The target is an RNA-binding S4 domain-containing protein from Oscillospiraceae.

Target sequence: MERISVKITTEYIKLDSLLKFAGIAETGGHAKEIVQEGDCLVNGETCTQRGKKIRPGDEVTVGDYVLEVSHGH

Starting nanobody, numbered sequentially like the target: EVQLQASGGGLVQAGGSLRLSCAASRSLGLFGAMGWYRQAPGKQRELVASISLVGITKYPDSVKGRFAISRDNAENTVYLQMNSLKPEDTAVYYCNTADIDGEEFWGQGTQVTVSS

Predicted structure:
């Protein structure tokens, strides 16, 4: 598993937007498919809600990646 | 303030190599894809390499197999290794990225000149 640091300057980022920002998904439709097919874990639990709010301190596991989200200040 | 500083350009003979560096003033985790573009006189600026935050790379056919982009998060730097250089690679090379809000940042250009 590769751990990737993602820094956000907002209160949260939606799960599908996070996948696009990280480059795992190229389009919103691709991100939607990844999430709805159950390919994402949020803090160790499967999440199929593409609009799930991901906040600093959360970890998202997808494919071979763990996205560690933190504050970007 | 975000600043990108491109360096490593120069004069090189055809068949030679150069390594460009793009140093960011902030953590690379703040940005999405990092890219290298080039612009020759009289031509439009074109993408020559990109690397996503997770490390996925893309290249146009004109440089595929000859150029390699990489990132070093500890140094906040993205590199472009350019091998088997040709005169047609002569251009000013720019690095670019965007933050999560979509605001774009561009480095100063670095001149690459490939002589025959």
């Amino acid at each position: 598993m590769e751990r990737i640091s993602v820094k956000i300057t907002t209160e949260y980022i939606k799960l599908d937007s996070l996948l696009k920002f990280a480059g795992i998904a190229e389009t919103g439709g691709h991100a939607k498919e990844i999430v709805q097919e159950g390919d994402c874990l949020v803090n160790g639990e499967t999440c199929t809600q593409r609009g799930k709010k991901i906040r600093p301190g959360d970890e998202v596991t997808v494919g071979d990646y763990v996205l560690e989200v933190s504050h970007g200040h | 303030e975000v600043q990108l500083q491109a360096s490593g350009g120069g004069l090189v003979q055809a068949g030679g190599s150069l390594r460009l560096s793009c140093a960011a003033s902030r953590s690379l985790g703040l940005f999405g894809a990092m890219g290298w573009y080039r612009q020759a006189p009289g031509k439009q600026r074109e993408l020559v390499a990109s690397i996503s935050l997770v490390g996925i790379t893309k290249y146009p056919d004109s440089v595929k197999g000859r150029f390699a982009i990489s990132r070093d998060n500890a140094e906040n730097t993205v590199y472009l290794q350019m091998n088997s250089l040709k005169p047609e690679d002569t251009a000013v090379y720019y690095c670019n990225t965007a933050d999560i809000d979509g605001e774009e940042f561009w480095g100063q250009g670095t001149q690459v000149t490939v002589s025959s």

Structures and outcomes here are computer predictions, not laboratory measurements.

What happens when the nanobody's CDR1 takes a swap of glycine 29 to tryptophan? The modelled interaction gets much weaker than in the template, the best design so far. Gly29 makes a backbone hydrogen bond with target Lys7, whereas the variant has no reliable pose. A bulky ring may not fit this close to the target's strand.

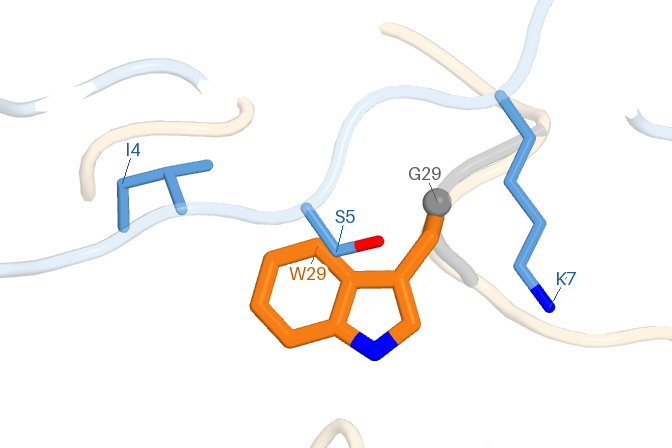
Glycine 29 to tryptophan near target Ile4, Ser5 and Lys7, with the old side chain gray, the new orange and target residues blue. Only one of the repeated predictions is pictured each time, with dashes for its possible hydrogen bonds; the text follows the consensus of the predictions, so the two can differ.

What about arginine 26 to histidine in CDR1, with valine 54 to phenylalanine in CDR2? Predicted binding weakens sharply, and the pose becomes uncertain. In the template, Arg26 hydrogen-bonds to target Gly72's backbone, while Val54 nestles against target Ile4, Ala22, Ile24 and Tyr65. Phenylalanine could crowd that hydrophobic patch, but either swap may be responsible.

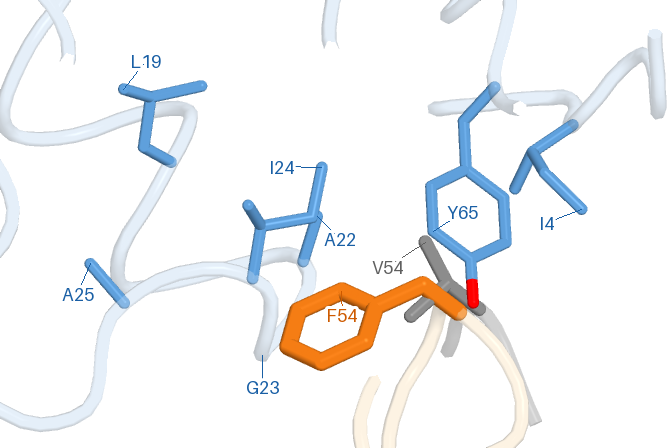
Valine 54 to phenylalanine, overlaid on the template's pose, near target Ile4, Ala22, Ile24 and Tyr65.

How does arginine 26 to serine fare alongside serine 27 to glutamine? The modelled interaction gets weaker. Neither new residue holds on to the target, so Arg26's bond to Gly72 and Ser27's packing against Lys7 disappear. Gly29 also loses its backbone bond, suggesting a looser CDR1.

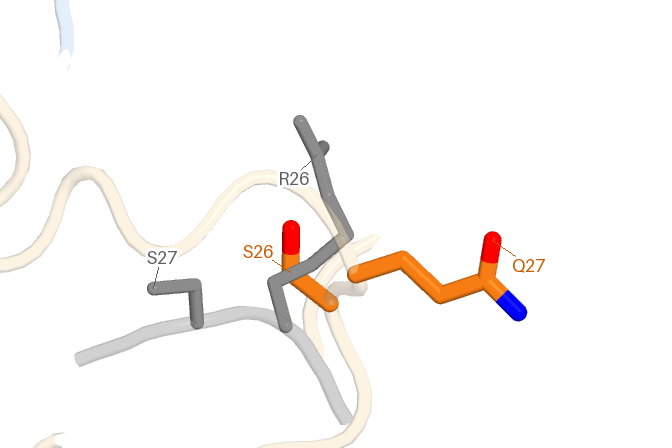
Arginine 26 to serine and serine 27 to glutamine, with the old binder overlaid on the new pose and no target residue near enough to draw.

What does glycine 29 to serine do? The modelled interaction gets much stronger, and this variant becomes the template. Ser29 keeps the backbone bond to target Lys7, adds a hydrogen bond to target Ser5's backbone and packs against both. A small polar side chain seems to suit this strand, even though the nanobody's Leu53 loses contact with target Ile4.

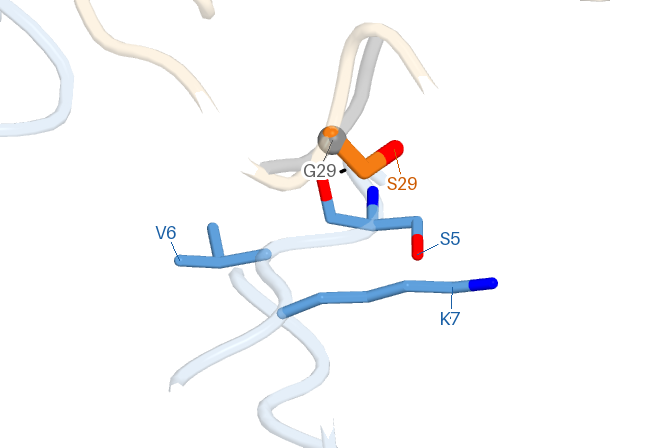
Glycine 29 to serine beside target Ser5, Val6 and Lys7.

Suppose CDR1 takes arginine 26 to asparagine and phenylalanine 31 to tyrosine? The result is a far weaker modelled interaction. Asn26 lacks arginine's bond to target Gly72, perhaps because it is shorter. Either ring at 31 only grazes target Phe21, and the two effects cannot be separated.

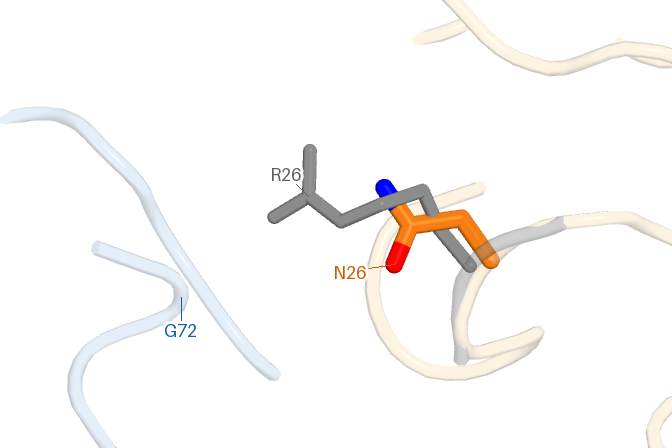
Arginine 26 to asparagine near target Gly72.

What follows from leucine 30 to serine in CDR1? Predicted binding falls steeply. Leu30 rests against target Lys7 and Gly72, but Ser30 merely brushes the surface, and Arg26 loses its bond to Gly72. In this setting, serine apparently offers nothing to replace leucine's packing.

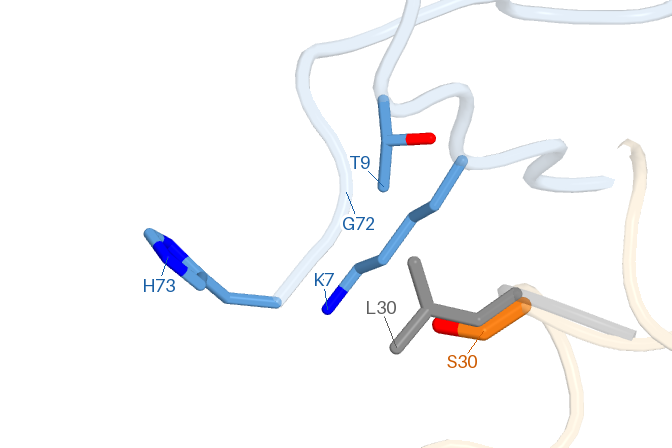
Leucine 30 to serine near target Lys7, Thr9, Gly72 and His73.

And if leucine 30 to serine comes with isoleucine 56 to lysine in CDR2? The modelled interaction gets stronger, and both swaps enter the template. Where Ile56 skims target Gly23 and Tyr65, Lys56 hydrogen-bonds to target Ile24's backbone. Ser30 now packs against target Val6 and Phe21 and bonds to Lys7's backbone through both its backbone and its side chain, while Arg26 and Ser29 lose their bonds to Gly72 and Ser5. Only lysine distinguishes this variant from the previous one, so it may help CDR1 settle differently.

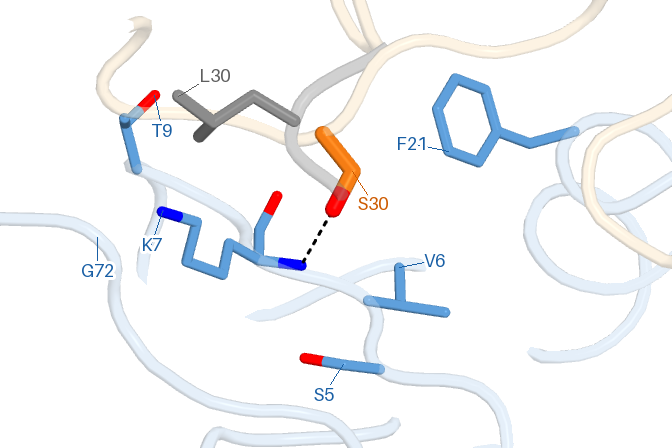
Leucine 30 to serine near target Val6, Lys7 and Phe21.

What comes of isoleucine 100 to valine in CDR3? The modelled interaction stays about the same, and the template keeps isoleucine. The shorter valine still packs against target Ile8 and Phe21 but no longer reaches Ile13, a contact that appears dispensable.

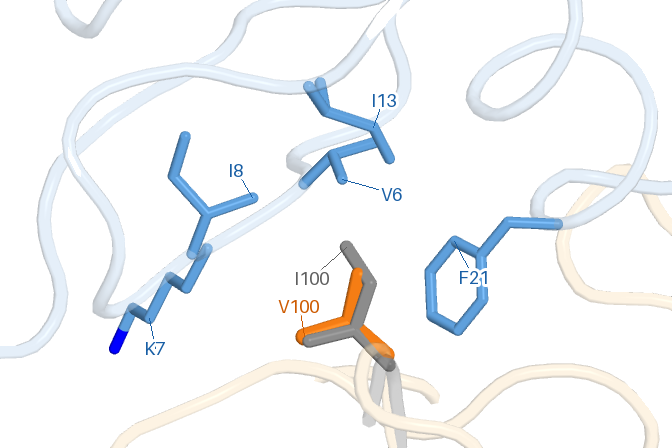
Isoleucine 100 to valine near target Ile8, Ile13 and Phe21.

How about phenylalanine 31 to leucine, with aspartate 99 to glutamine in CDR3? Predicted binding weakens. Both positions only graze target Phe21, before and after. The effect may be indirect: Ser30 loses its bonds to target Lys7, although Ser29 regains its hold on target Ser5.

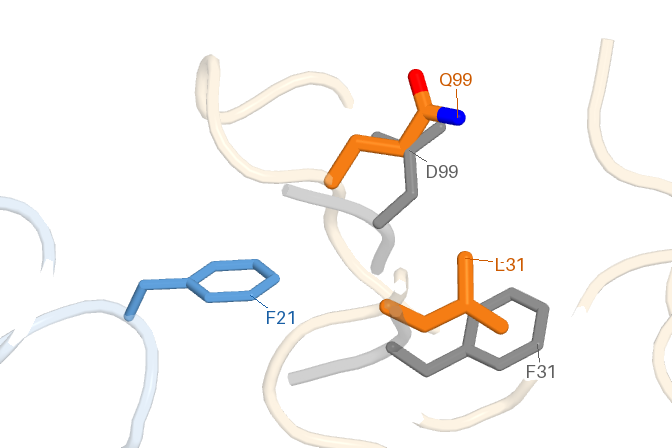
Phenylalanine 31 to leucine and aspartate 99 to glutamine near target Phe21.

What if leucine 53 to glutamine in CDR2 accompanies isoleucine 100 to leucine? The modelled interaction gets much weaker, and the pose shifts. Leu53 covers target Ile4, Phe21 and Ala22; polar Gln53 keeps only Phe21 and bonds to Lys7's backbone. Leu100 misses target Ile13, and Ser30 loses its bonds to Lys7. A new salt bridge from nanobody Glu104 to target Lys20 evidently cannot compensate.

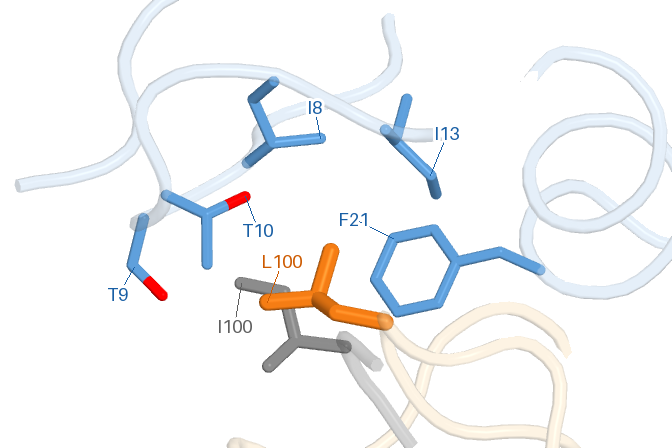
Isoleucine 100 to leucine near target Ile8, Ile13 and Phe21, with the old binder overlaid on the new pose.

What is the effect of leucine 28 to valine in CDR1 plus leucine 53 to isoleucine? Predicted binding drops heavily, with no dependable pose. The template's Leu28 lies against target His73, and Leu53 covers the patch around Phe21. Both replacements are hydrophobic but branch nearer the backbone, so shape may matter at one or both sites.

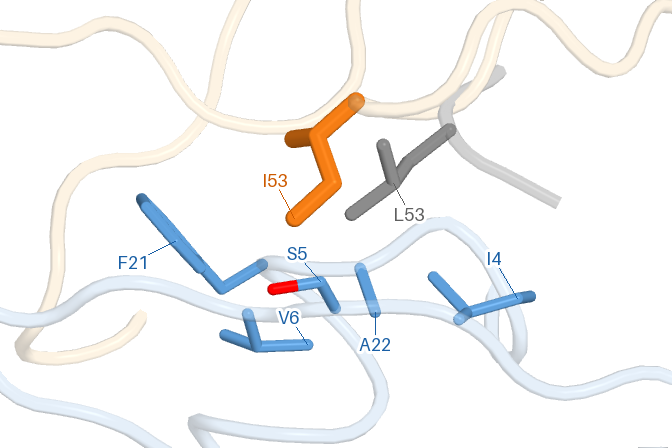
Leucine 53 to isoleucine near target Ile4, Phe21 and Ala22.

How does serine 30 to tryptophan turn out? The modelled interaction is much weaker. Trp30 lies against target Lys7, Thr9, Gly72 and His73, giving up serine's bonds to Lys7 and its packing on Val6 and Phe21. The ring is probably too large for serine's spot.

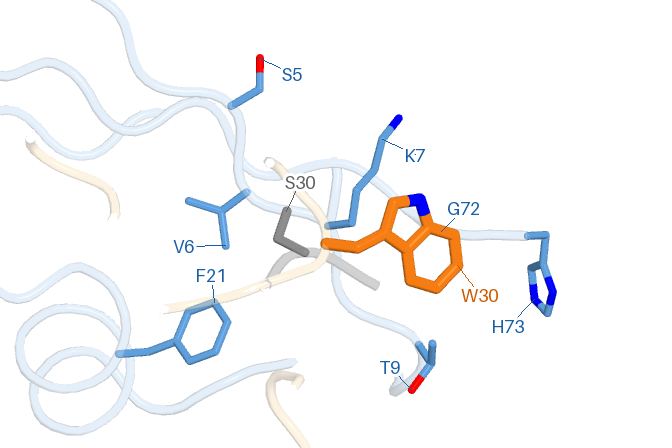
Serine 30 to tryptophan near target Val6, Lys7, Thr9, Phe21 and His73.

What about serine 29 to phenylalanine? The modelled interaction gets weaker. Ser29 now only brushes target Lys7, Ile8 and Thr9, whereas Phe29 packs against Thr9. That added contact does not explain the loss, though tryptophan's result also suggests bulk is unwelcome here.

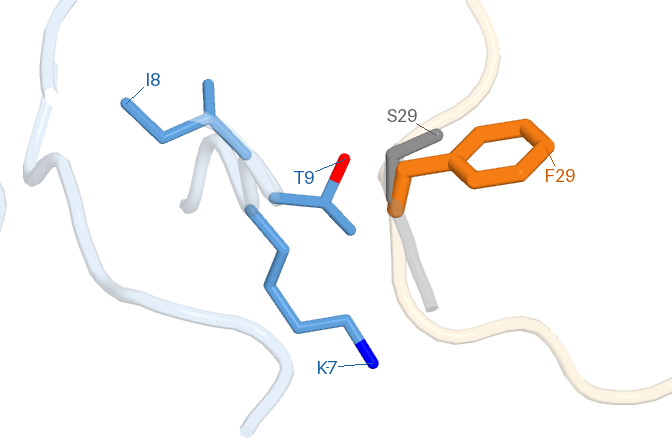
Serine 29 to phenylalanine near target Lys7, Ile8 and Thr9.

Where does serine 30 to glycine lead? It gives a far weaker modelled interaction. Gly30 scarcely meets the target and loses both bonds to Lys7, while Ser29 resumes bonding to target Ser5 and Lys7. With Lys56 present, serine's hydroxyl may be what anchors position 30.

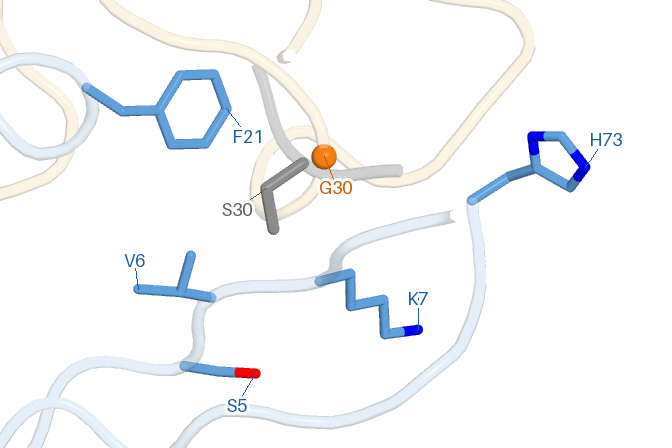
Serine 30 to glycine near target Val6, Lys7 and Phe21.

What happens with serine 27 to aspartate and lysine 56 to methionine? Predicted binding is greatly weakened. Asp27 forms a salt bridge with target Lys7, which Ser27 only grazes. However, methionine has no amino group to bond to target Ile24, and Ser30 loses its bonds to Lys7. This fits the idea that Lys56 supports Ser30, though neither swap is isolated.

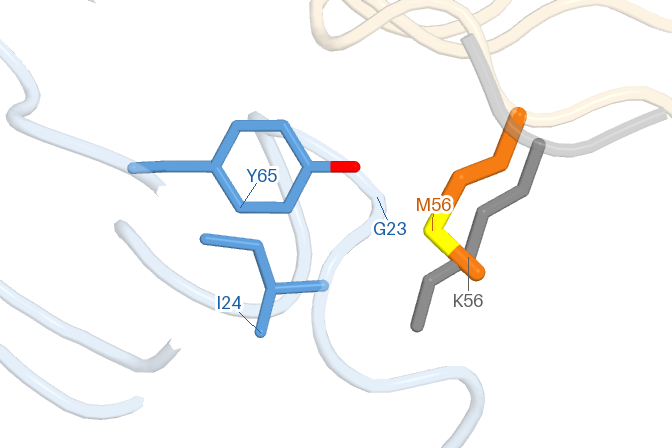
Lysine 56 to methionine near target Gly23, Ile24 and Tyr65.

How do leucine 28 to phenylalanine and serine 29 to aspartate fare together? The modelled interaction gets much weaker. Phe28 extends leucine's contact with target His73 to Gly72, and Asp29, like serine, only skims target Lys7 and Thr9. These contacts leave the decline unexplained.

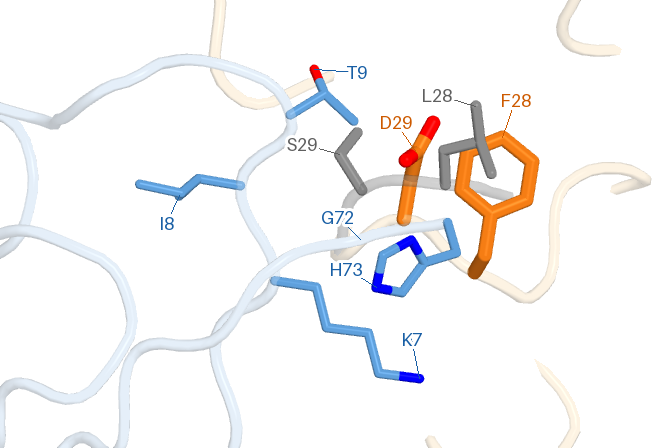
Leucine 28 to phenylalanine and serine 29 to aspartate near target Lys7, Thr9, Gly72 and His73.

What does CDR3 make of isoleucine 100 to valine with aspartate 101 to valine? The modelled interaction gets stronger, and the template takes both. Val100 again keeps target Ile8 and Phe21 and was neutral alone, which points to Val101. That residue only brushes target Thr9 and Thr10, much as aspartate brushes Thr9, so removing a charge may matter more than new packing.

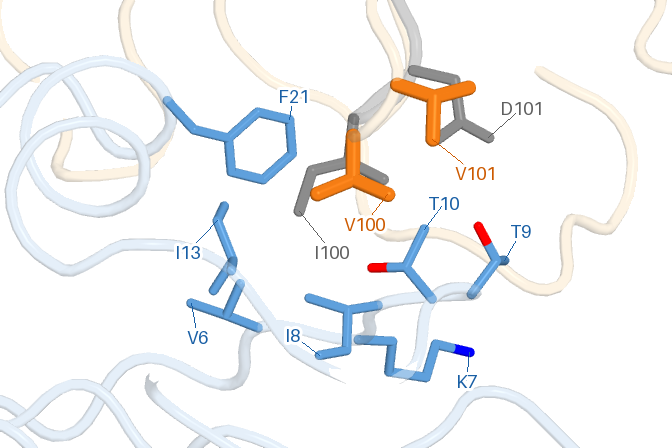
Isoleucine 100 to valine and aspartate 101 to valine near target Ile8, Thr9, Thr10 and Phe21.

What results from phenylalanine 31 to histidine with leucine 53 to phenylalanine? Predicted binding becomes far weaker, and no trustworthy pose emerges. Phe31 hardly meets the target, but Leu53 packs against target Ile4, Phe21 and Ala22 and makes a backbone bond to Ala22. A ring at 53 may not fit, or histidine may unsettle CDR1.

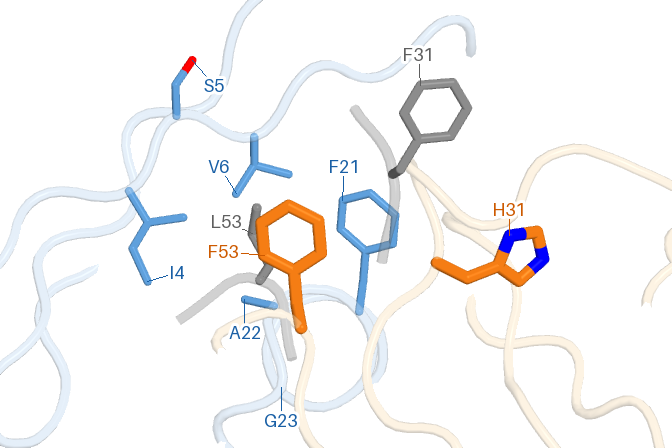
Leucine 53 to phenylalanine and phenylalanine 31 to histidine near target Ile4, Phe21 and Ala22.

And what of serine 27 to tyrosine with leucine 28 to glutamate? The modelled interaction gets weaker. Tyr27 lacks even serine's light contact with target Lys7, and Glu28 rests against target His73, whereas Leu28 now rests against Gly72. These modest changes do not reveal which swap is responsible.

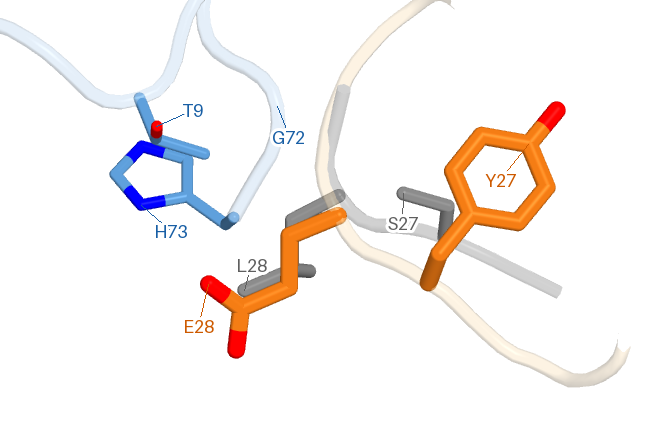
Leucine 28 to glutamate and serine 27 to tyrosine near target Thr9, Gly72 and His73.

The best design overall carries glycine 29 to serine, leucine 30 to serine, isoleucine 56 to lysine, isoleucine 100 to valine and aspartate 101 to valine. Its modelled interaction is much stronger than the starting nanobody's, and its interface is confidently predicted.

Final sequence: EVQLQASGGGLVQAGGSLRLSCAASRSLSSFGAMGWYRQAPGKQRELVASISLVGKTKYPDSVKGRFAISRDNAENTVYLQMNSLKPEDTAVYYCNTADVVGEEFWGQGTQVTVSS

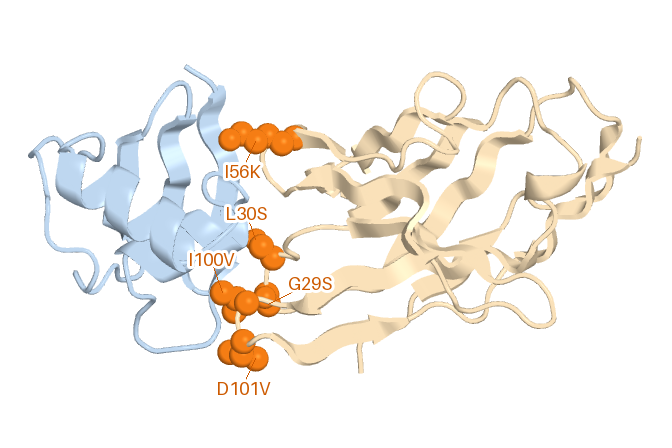
The final complex, with the target pale blue, the nanobody pale orange and side chains that differ from the start as orange spheres.

For this target, the predictions favor modest aliphatic side chains on the hydrophobic surface around its Phe21: nanobody Leu53 against Ile4, Phe21 and Ala22, Val54 against Ala22, Ile24 and Tyr65, and valine or isoleucine at 100 against Ile8 and Phe21. Along the target's strand at Lys7, they favor small polar serines at 29 and 30, the latter only when paired with Lys56, which bonds to target Ile24's backbone. At the edges, the favored design keeps Leu28 against target Gly72, Lys58 in a salt bridge with target Glu26, and valine in place of aspartate at 101.

The predictions disfavor aromatic rings at 29, and tryptophan or glycine at 30. Variants that alter nanobody positions 26, 27, 28, 31, 53 or 54 also lose ground, though always with two swaps at once. An added salt bridge or extra packing is no assurance of stronger predicted binding, especially when the hydrogen bonds from Ser30 to target Lys7 are lost.